# Mutating a nanobody against a ubiquitin-like protein

Target, a ubiquitin-like protein from Clupeocephala: MTSQRDLDTVNLRLILVSGKTQDFTFSPNDSATDIARHVFENWPAGWEEESVSSPSILRLIFQGRFLHGNVTLGALKLPPGRTTVMHLVARETLPEPNSHGQRNREKTTESSCCLLL

Starting nanobody, numbered sequentially along its chain: QVQLQESGGGLVQAGGSLRLSCAASGTGDSILIAGWYRQAPGKEREFVAAILGSSSTNYADSVKGRFTISRDNAKNTVYLQMNSLKPEDTAVYYCAVLIFDRSDGDVRIYWGQGTQVTVSS

The predicted pose of the binder on its target:
Amino acid sequence: MTSQRDLDTVNLRLILVSGKTQDFTFSPNDSATDIARHVFENWPAGWEEESVSSPSILRLIFQGRFLHGNVTLGALKLPPGRTTVMHLVARETLPEPNSHGQRNREKTTESSCCLLL
Amino acid sequence: QVQLQESGGGLVQAGGSLRLSCAASGTGDSILIAGWYRQAPGKEREFVAAILGSSSTNYADSVKGRFTISRDNAKNTVYLQMNSLKPEDTAVYYCAVLIFDRSDGDVRIYWGQGTQVTVSS
């Protein structure tokens, strides 16, 4: 029988300000912080112009609101088996559509938390 | 101060059309994403449509083919054309925008106060 494990995954479609999209699969236990870290570490092909220097810059928008970093997907009452759309945005997002994404060429002689180019 | 003013809601018979407008003022910075959300009584707020950059659009499955989001940059206004309306489209519709605020380097979301759409059978 199809197990509940097949329904224990959450399909997200993440949409960038540029309009690029990528589907990801997560666990209901993944928090917004976990999702940002995963996407940062597994940055999709084709998103090179939107690269960021740290996962802490990334924020998720669900139903028009930012998700707090500790909110898990399981807390959101998502319909099982359906792809959920969220926006993935950066604190340093530059004007679109002709802007190249910030390249990861920032020098870090000052605080690493200052990621402006 | 950023403000959003929705208009164009109202009562319409099933099968009819409405066009919602969202006039933005006080933005100072470029709008990165503009979108429409809706909330029916007793339900969670849900995504309807978004326009990203100059022309990329995304729609909830329930409205694809019936609703069209567009943007007039000269008027700083976002539109939602709603065709083939159904009673289940009855909700308060909210405009929301994501803005990059250069003064502190952060992104912020602003919401309108909502406009009622009621679709009678």
């Amino acid at each position: 029988m199809t197990s509940q494990r097949d329904l224990d995954t959450v399909n997200l479609r993440l949409i960038l300000v540029s309009g690029k999209t990528q589907d990801f699969t997560f666990s209901p236990n993944d928090s917004a912080t976990d999702i940002a870290r995963h996407v940062f570490e597994n940055w999709p092909a084709g998103w090179e112009e939107e690269s960021v220097s740290s996962p802490s810059i990334l924020r998720l928008i669900f139903q028009g609101r930012f998700l707090h970093g500790n909110v898990t997907l399981g807390a959101l009452k998502l319909p099982p088996g359906r792809t959920t759309v969220m926006h993935l945005v950066a604190r340093e997002t530059l004007p679109e559509p002709n802007s190249h994404g910030q390249r990861n060429r920032e020098k870090t002689t000052e605080s690493s938390c200052c990621l402006l180019l | 101060q950023v403000q959003l003013q929705e208009s164009g809601g109202g009562l319409v018979q099933a099968g009819g059309s409405l066009r919602l407008s969202c006039a933005a003022s006080g933005t100072g910075d470029s709008i990165l994403i503009a979108g429409w959300y809706r909330q029916a009584p007793g339900k969670e707020r849900e995504f309807v449509a978004a326009i990203l950059g100059s022309s990329s659009t995304n729609y909830a499955d329930s409205v694809k083919g019936r609703f069209t989001i567009s943007r007039d940059n000269a008027k700083n206004t976002v539109y939602l054309q709603m065709n083939s309306l159904k009673p289940e489209d009855t909700a308060v519709y909210y405009c929301a925008v994501l803005i990059f605020d250069r003064s502190d380097g952060d992104v912020r979301i602003y919401w309108g106060q909502g406009t009622q759409v009621t679709v009678s059978s």

All structures and effects on binding described here were computed, and none was measured.

## V107→L

V107→L, in the binder's CDR3, was predicted to stabilize the complex. Valine had rested against target F66, whereas leucine lay against target V89 and L94. Its longer nonpolar side chain probably reached a hydrophobic surface that valine could not. This design became the running best.

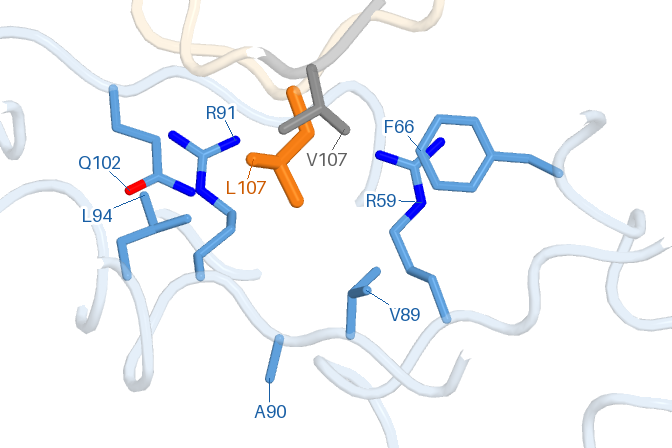
V107→L near target F66, V89 and L94, with the old side chain in gray, the new one in orange and target residues in blue. Each close-up shows one of several predicted models, with close polar atoms joined by dashes; only those that persist from model to model count as bonds in the text.

## L32→F/R102→N

L32→F/R102→N came out level with the running best in the prediction and was not kept. In CDR1, phenylalanine preserved leucine's contact with target L94 and added P95. In CDR3, asparagine gave up arginine's contact with target H100. The binder shifted, bringing its F100 against target R91, and the gains and losses may have canceled.

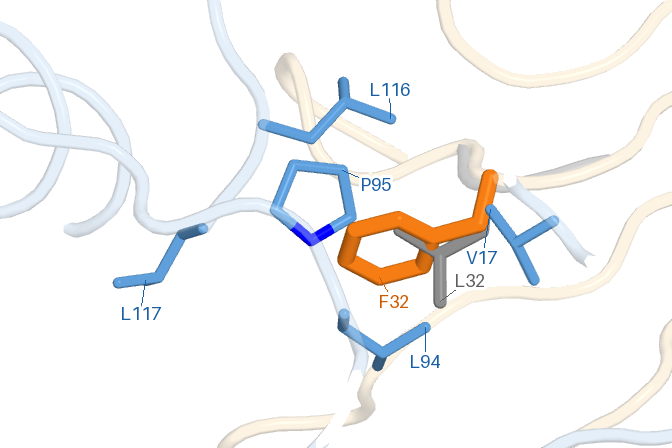
L32→F near target V17, L94 and P95, with the old binder laid onto the new pose.

## L32→F/L98→P/F100→R/L107→R

L32→F/L98→P/F100→R/L107→R was computed to be highly unfavorable and was discarded. No reliable binding arrangement emerged. Binder L98 had covered target I61, while binder F100 and L107 had both touched target L94. Proline could have distorted CDR3, and arginine at 107 may have suited its nonpolar surroundings poorly, but no single mutation could be blamed.

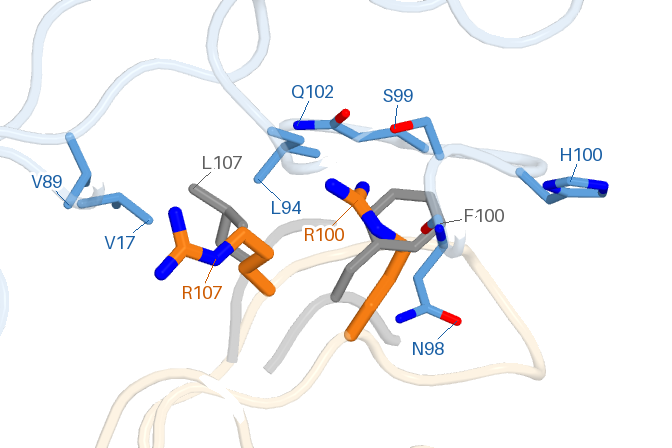
L107→R and F100→R near target V89, L94 and H100, with the variant laid onto the earlier pose.

## L98→V/D106→R

L98→V/D106→R came out behind in the prediction. Valine still touched target I61, as leucine had. Binder D106, however, had formed salt bridges with target R59 and R91, and its replacement put a positive charge beside R91. The binder moved, and its L107 lost target L94. Charge repulsion was a plausible cause, although the shorter side chain at 98 may have contributed.

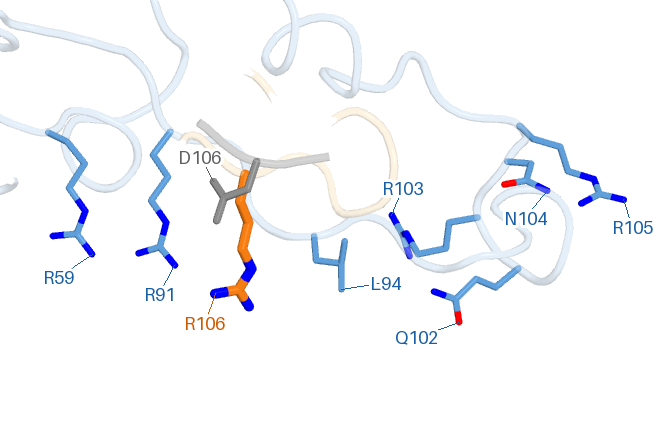
D106→R near target R59 and R91.

## I33→V/R102→K/G105→D/I109→N

I33→V/R102→K/G105→D/I109→N was predicted to destabilize the complex. The binder adopted a different orientation, with residue 33 moving from target V17 and H87 to I61 and G64. Lysine at 102 lost target H100, while aspartate at 105 replaced a backbone hydrogen bond to target R91 with a salt bridge.

Binder I109 had fitted against target I61, G64, R65 and F66, but asparagine left I61 and only grazed the others. The new salt bridge apparently could not make up for the lost packing.

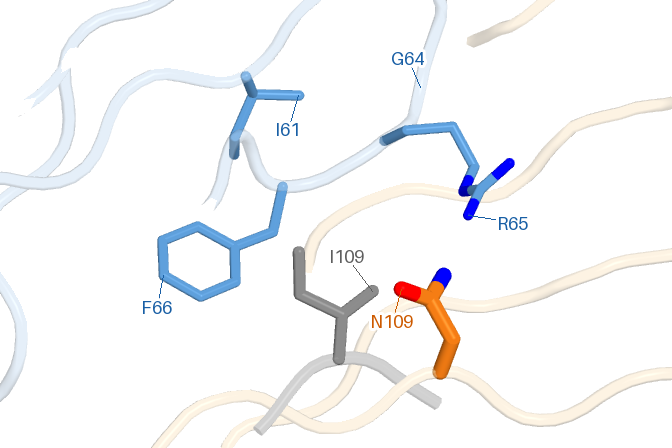
I109→N near target I61, G64, R65 and F66.

## F100→R/G105→R

F100→R/G105→R, both in CDR3, came out ahead in the prediction and became the running best. Residue 100 left target L94, H100 and Q102 for light contact with A90, R91 and E92. Residue 105 traded its backbone hydrogen bond to target R91 for packing against L94, a role that arginine's long aliphatic stem can fill.

As the binder shifted, its L98 gained target F66, its D106 lost the salt bridge to target R59, and its L107 lost target L94. These mixed changes did not clearly explain the gain.

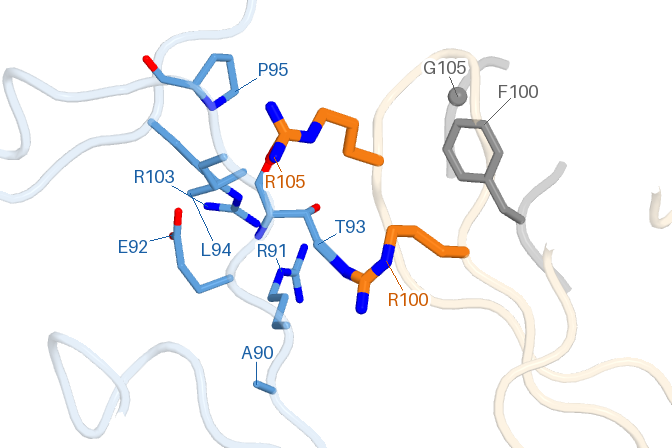
F100→R and G105→R near target A90, R91, E92 and L94.

## N58→H

N58→H was computed to be roughly neutral, so asparagine stayed. Both side chains at this CDR2 position leaned on target I15, and the imidazole ring found no additional partner.

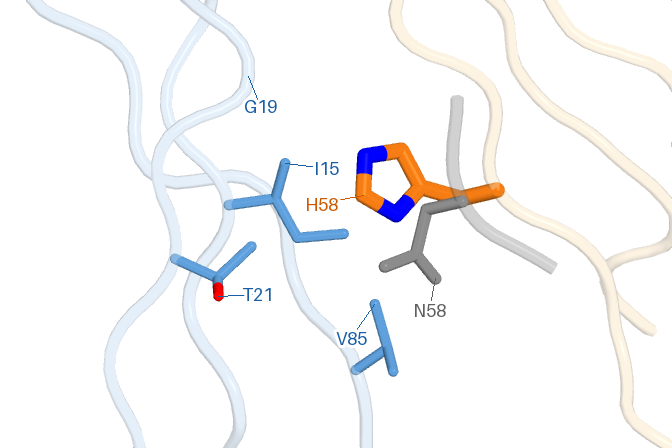
N58→H near target I15, T21 and V85.

## L52→F/G53→L/D106→Y/L107→D

L52→F/G53→L/D106→Y/L107→D fell far behind in the prediction. The binder could no longer be placed with confidence. In CDR2, L52 had lain on target I15 and V17, with G53 just brushing V17, so larger residues may have crowded that surface. In CDR3, the mutations removed an acid near target R91 and introduced one where leucine had covered target V89. Any of these could have mattered.

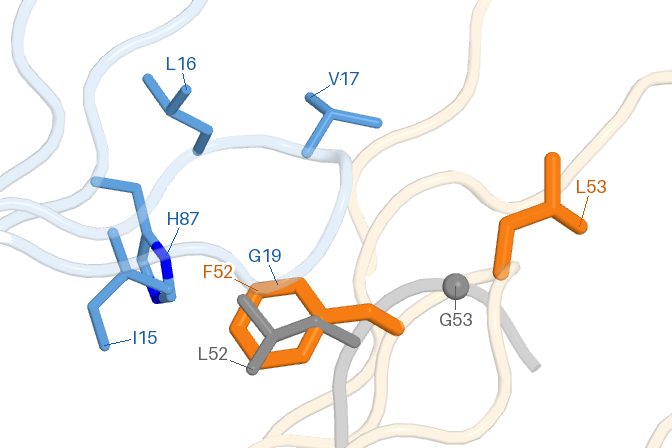
L52→F and G53→L near target I15, V17 and H87.

## L98→W/R100→T

L98→W/R100→T was predicted to destabilize the complex severely. No dependable model of the bound state was obtained. Binder L98 had nestled among target I61, F66 and V89, whereas R100 had only skimmed target A90, R91 and E92. An indole too large for leucine's space was the likelier explanation, though it was not tested alone.

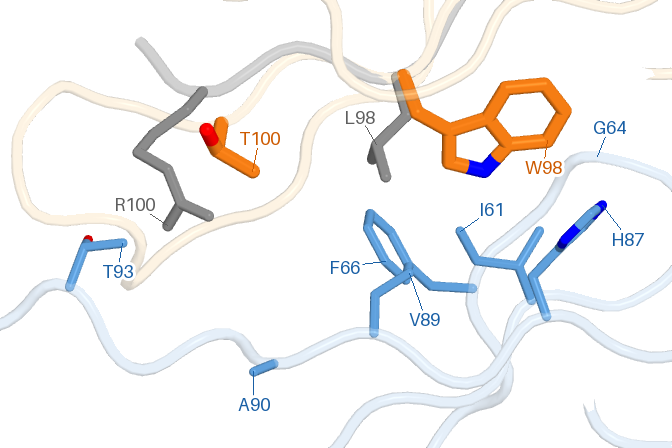
L98→W and R100→T near target I61, F66, V89 and A90, with the variant laid onto the earlier pose.

## L52→I/G53→S/S55→G/R100→Y

L52→I/G53→S/S55→G/R100→Y was computed to be unfavorable. Isoleucine at 52 kept target V17 but exchanged I15 for S18 and G19, perhaps because it branches closer to the backbone. Residues 53 and 100 lost their light contacts, and 55 had no lasting partner before or after. Binder framework residue F47 also lost a backbone hydrogen bond to target Q63, so the cost may have been spread across the interface.

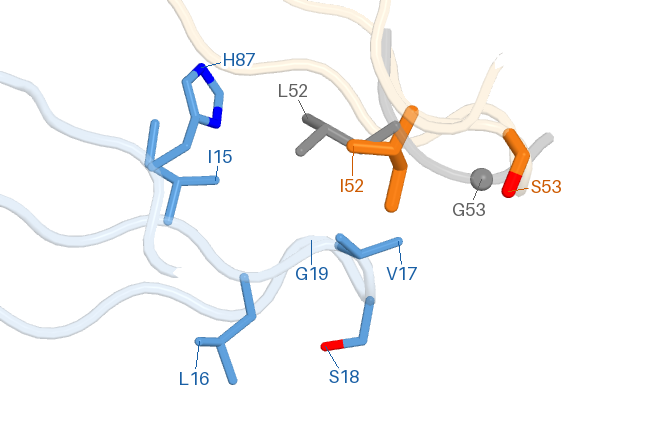
L52→I and G53→S near target I15, V17, S18 and G19.

## A50→G/R105→Q

A50→G/R105→Q came out behind the running best in the prediction. Glycine removed the CDR2 methyl group that had brushed target H87. Glutamine at 105 gave up arginine's packing on target L94 and merely grazed R91. Both mutations reduced contact, which probably accounted for the decline.

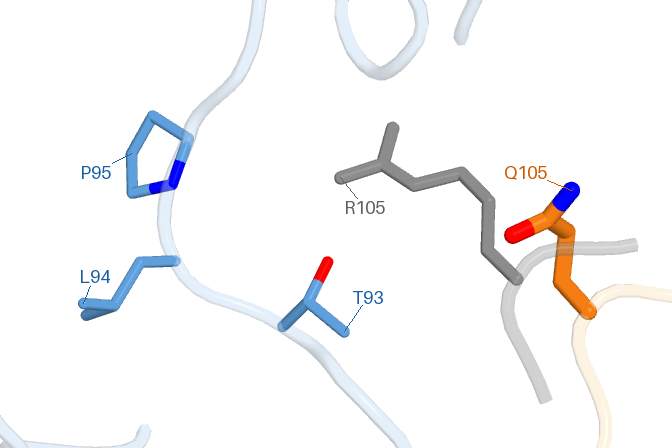
R105→Q near target T93, L94 and P95.

## I109→L

I109→L was predicted to destabilize the complex. Leucine retained target I61, R65 and F66 but lost G64. Because the two side chains are isomers of similar hydrophobicity, the result suggested that this CDR3 site was sensitive to shape, with isoleucine's branching better matched to the target loop.

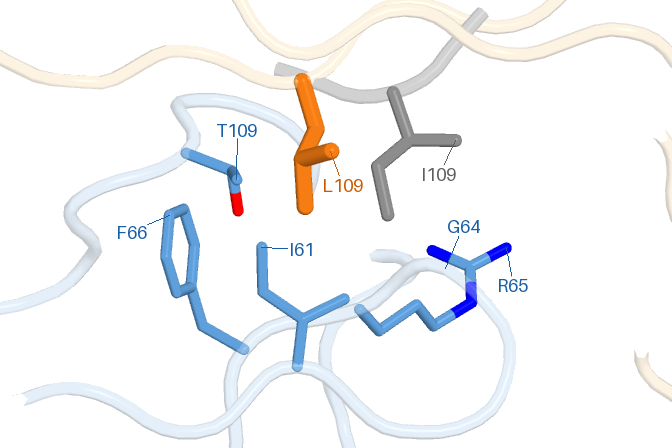
I109→L near target I61, G64, R65 and F66.

## L52→M/G53→S/N58→H/R108→Y

L52→M/G53→S/N58→H/R108→Y was computed to be favorable and became the running best. Flexible methionine kept leucine's contacts with target I15 and V17 and extended to H87. Residue 53 still brushed target V17, and 58 still rested on I15. Tyrosine at 108 lightly touched target F66 and T109, where arginine had made no stable contact.

The binder also shifted, letting its unchanged S54 pack against target S18 and hydrogen-bond to that residue's backbone. A closer CDR2 fit may have produced the gain. N58→H had been neutral alone, and the other mutations were not isolated.

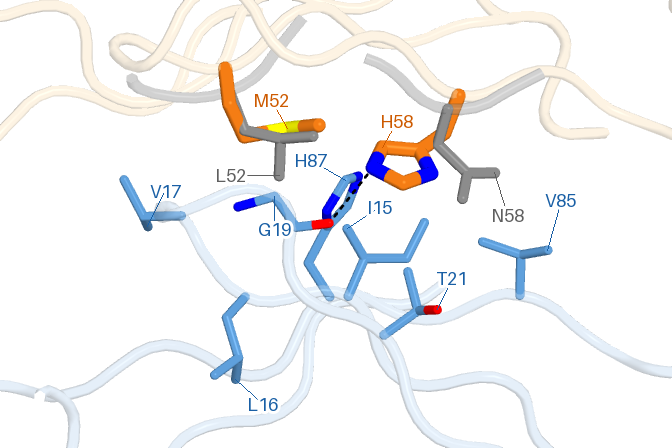
L52→M and N58→H near target I15, V17 and H87.

## S54→L

S54→L came out behind in the prediction. Leucine lost both the packing against target S18 and the hydrogen bond to its backbone, and found nothing in return. This CDR2 position appeared to suit a small side chain with a hydroxyl group.

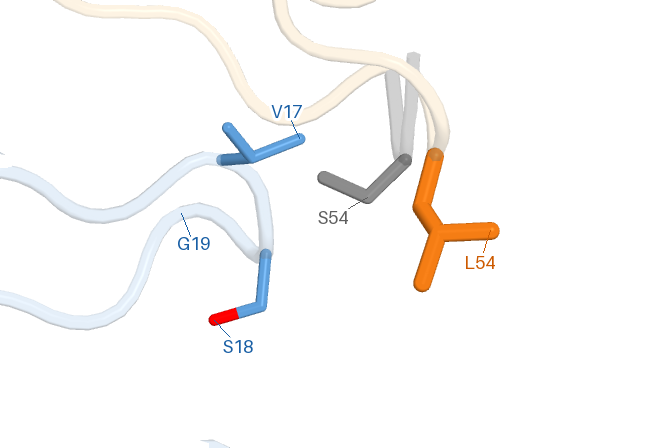
S54→L near target V17, S18 and G19.

## I33→W/R105→Y/L107→K/Y110→N

I33→W/R105→Y/L107→K/Y110→N was computed to be strongly unfavorable. The complex had no trustworthy geometry. In the running best, binder I33 sat against target V17 and H87, binder R105 now formed a salt bridge with target E92, and binder L107 lay on target V89 and R91. Binder Y110 had no persistent partner. Crowding at 33, a lost ion pair at 105 and a lysine beside target R91 were all possible causes.

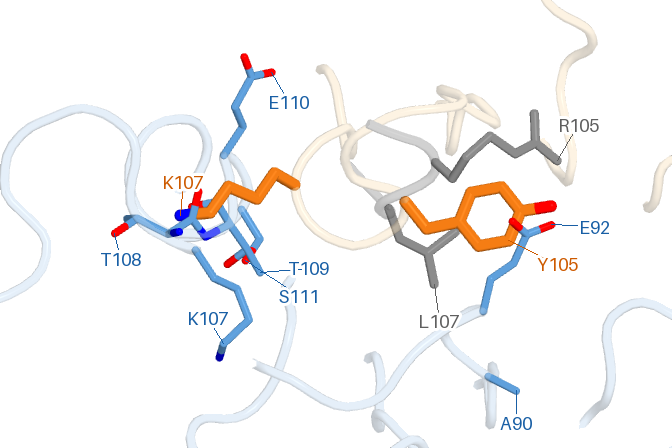
L107→K and R105→Y near target A90, E92 and T109, with the variant laid onto the earlier pose.

## L98→W/I109→F

L98→W/I109→F was predicted to destabilize the complex greatly. Again, the binder found no convincing placement. Its L98 and I109 had shared target I61 and F66, and two aromatic rings probably overfilled that space. Both designs containing W98 fared this way, leaving the effect of F109 itself uncertain.

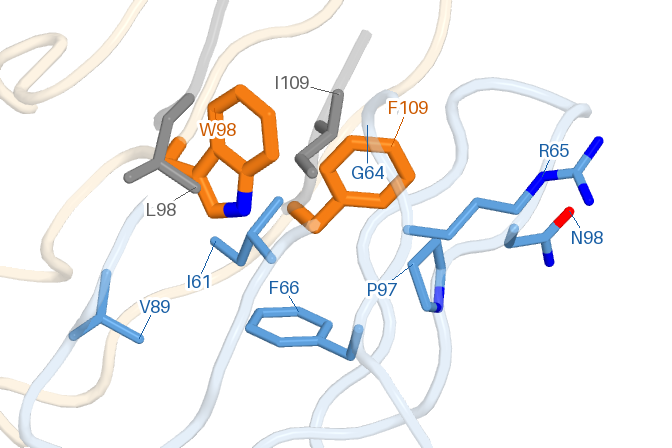
I109→F and L98→W near target I61, F66 and V89.

## M52→Q/R105→N

M52→Q/R105→N came out about even in the prediction, and the running best was retained. Glutamine at 52 stayed against target V17 and replaced packing on I15 and H87 with hydrogen bonds to H87 and the backbone of L16 and V17. Asparagine at 105 still touched target E92, with a hydrogen bond in place of the salt bridge. Binder K64 also came near the like-charged target R13. The new polar contacts seemed to roughly offset what was lost.

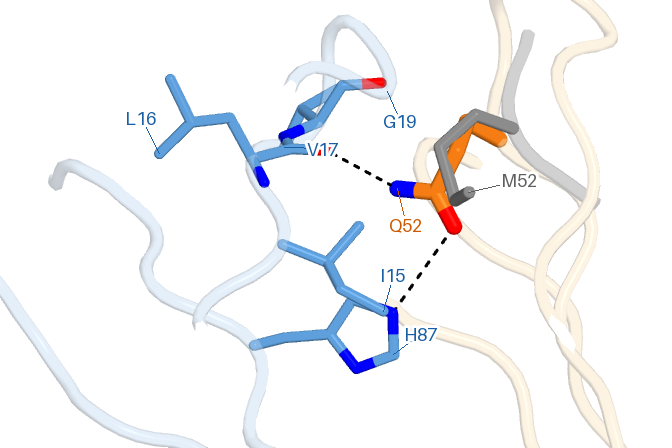
M52→Q near target I15, L16, V17 and H87.

## The resulting nanobody

The best design carried L52→M/G53→S/N58→H/F100→R/G105→R/V107→L/R108→Y. It came out far ahead of the starting nanobody in the prediction, with a confidently modelled interface.

Its sequence: QVQLQESGGGLVQAGGSLRLSCAASGTGDSILIAGWYRQAPGKEREFVAAIMSSSSTHYADSVKGRFTISRDNAKNTVYLQMNSLKPEDTAVYYCAVLIRDRSDRDLYIYWGQGTQVTVSS

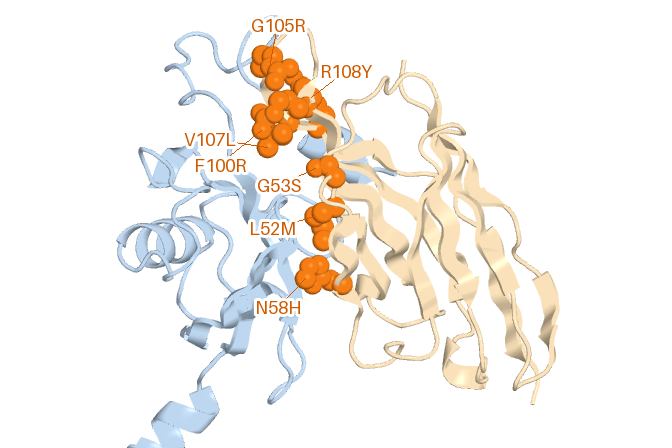
The whole final complex, with the target in pale blue, the binder in pale orange and side chains that differ from the start as orange spheres.

## What the target wants from a binder

The predictions favored medium-sized aliphatic side chains over target I61, F66 and V89, supplied by binder L98, L107 and I109. Single mutations supported leucine over valine at 107 and isoleucine over leucine at 109. Beside them, framework residues Y37, R45, F47 and W111, which were never varied, held target Q63 and G64 through packing and hydrogen bonds.

Target I15, V17 and H87 formed a second patch, covered by binder L32, I33, M52 and H58. A long, flexible side chain appeared to suit position 52, whether methionine or hydrogen-bonding glutamine. Asparagine and histidine served equally at 58, while serine was preferred to leucine at 54, next to target S18.

At the charged edge, the best model paired binder D106 with target R91, and binder R100 and R105 with target E92. R100 also hydrogen-bonded to the backbone of target A90. The charge at 105 may have been dispensable, since a design with asparagine there held level.

The predictions disfavored designs with tryptophan at 33 or 98, proline at 98, a charge at 107, asparagine at 109 or arginine at 106. Each of these appeared only alongside other mutations, so those warnings were less certain than the preferences at 54, 107 and 109 drawn from single changes.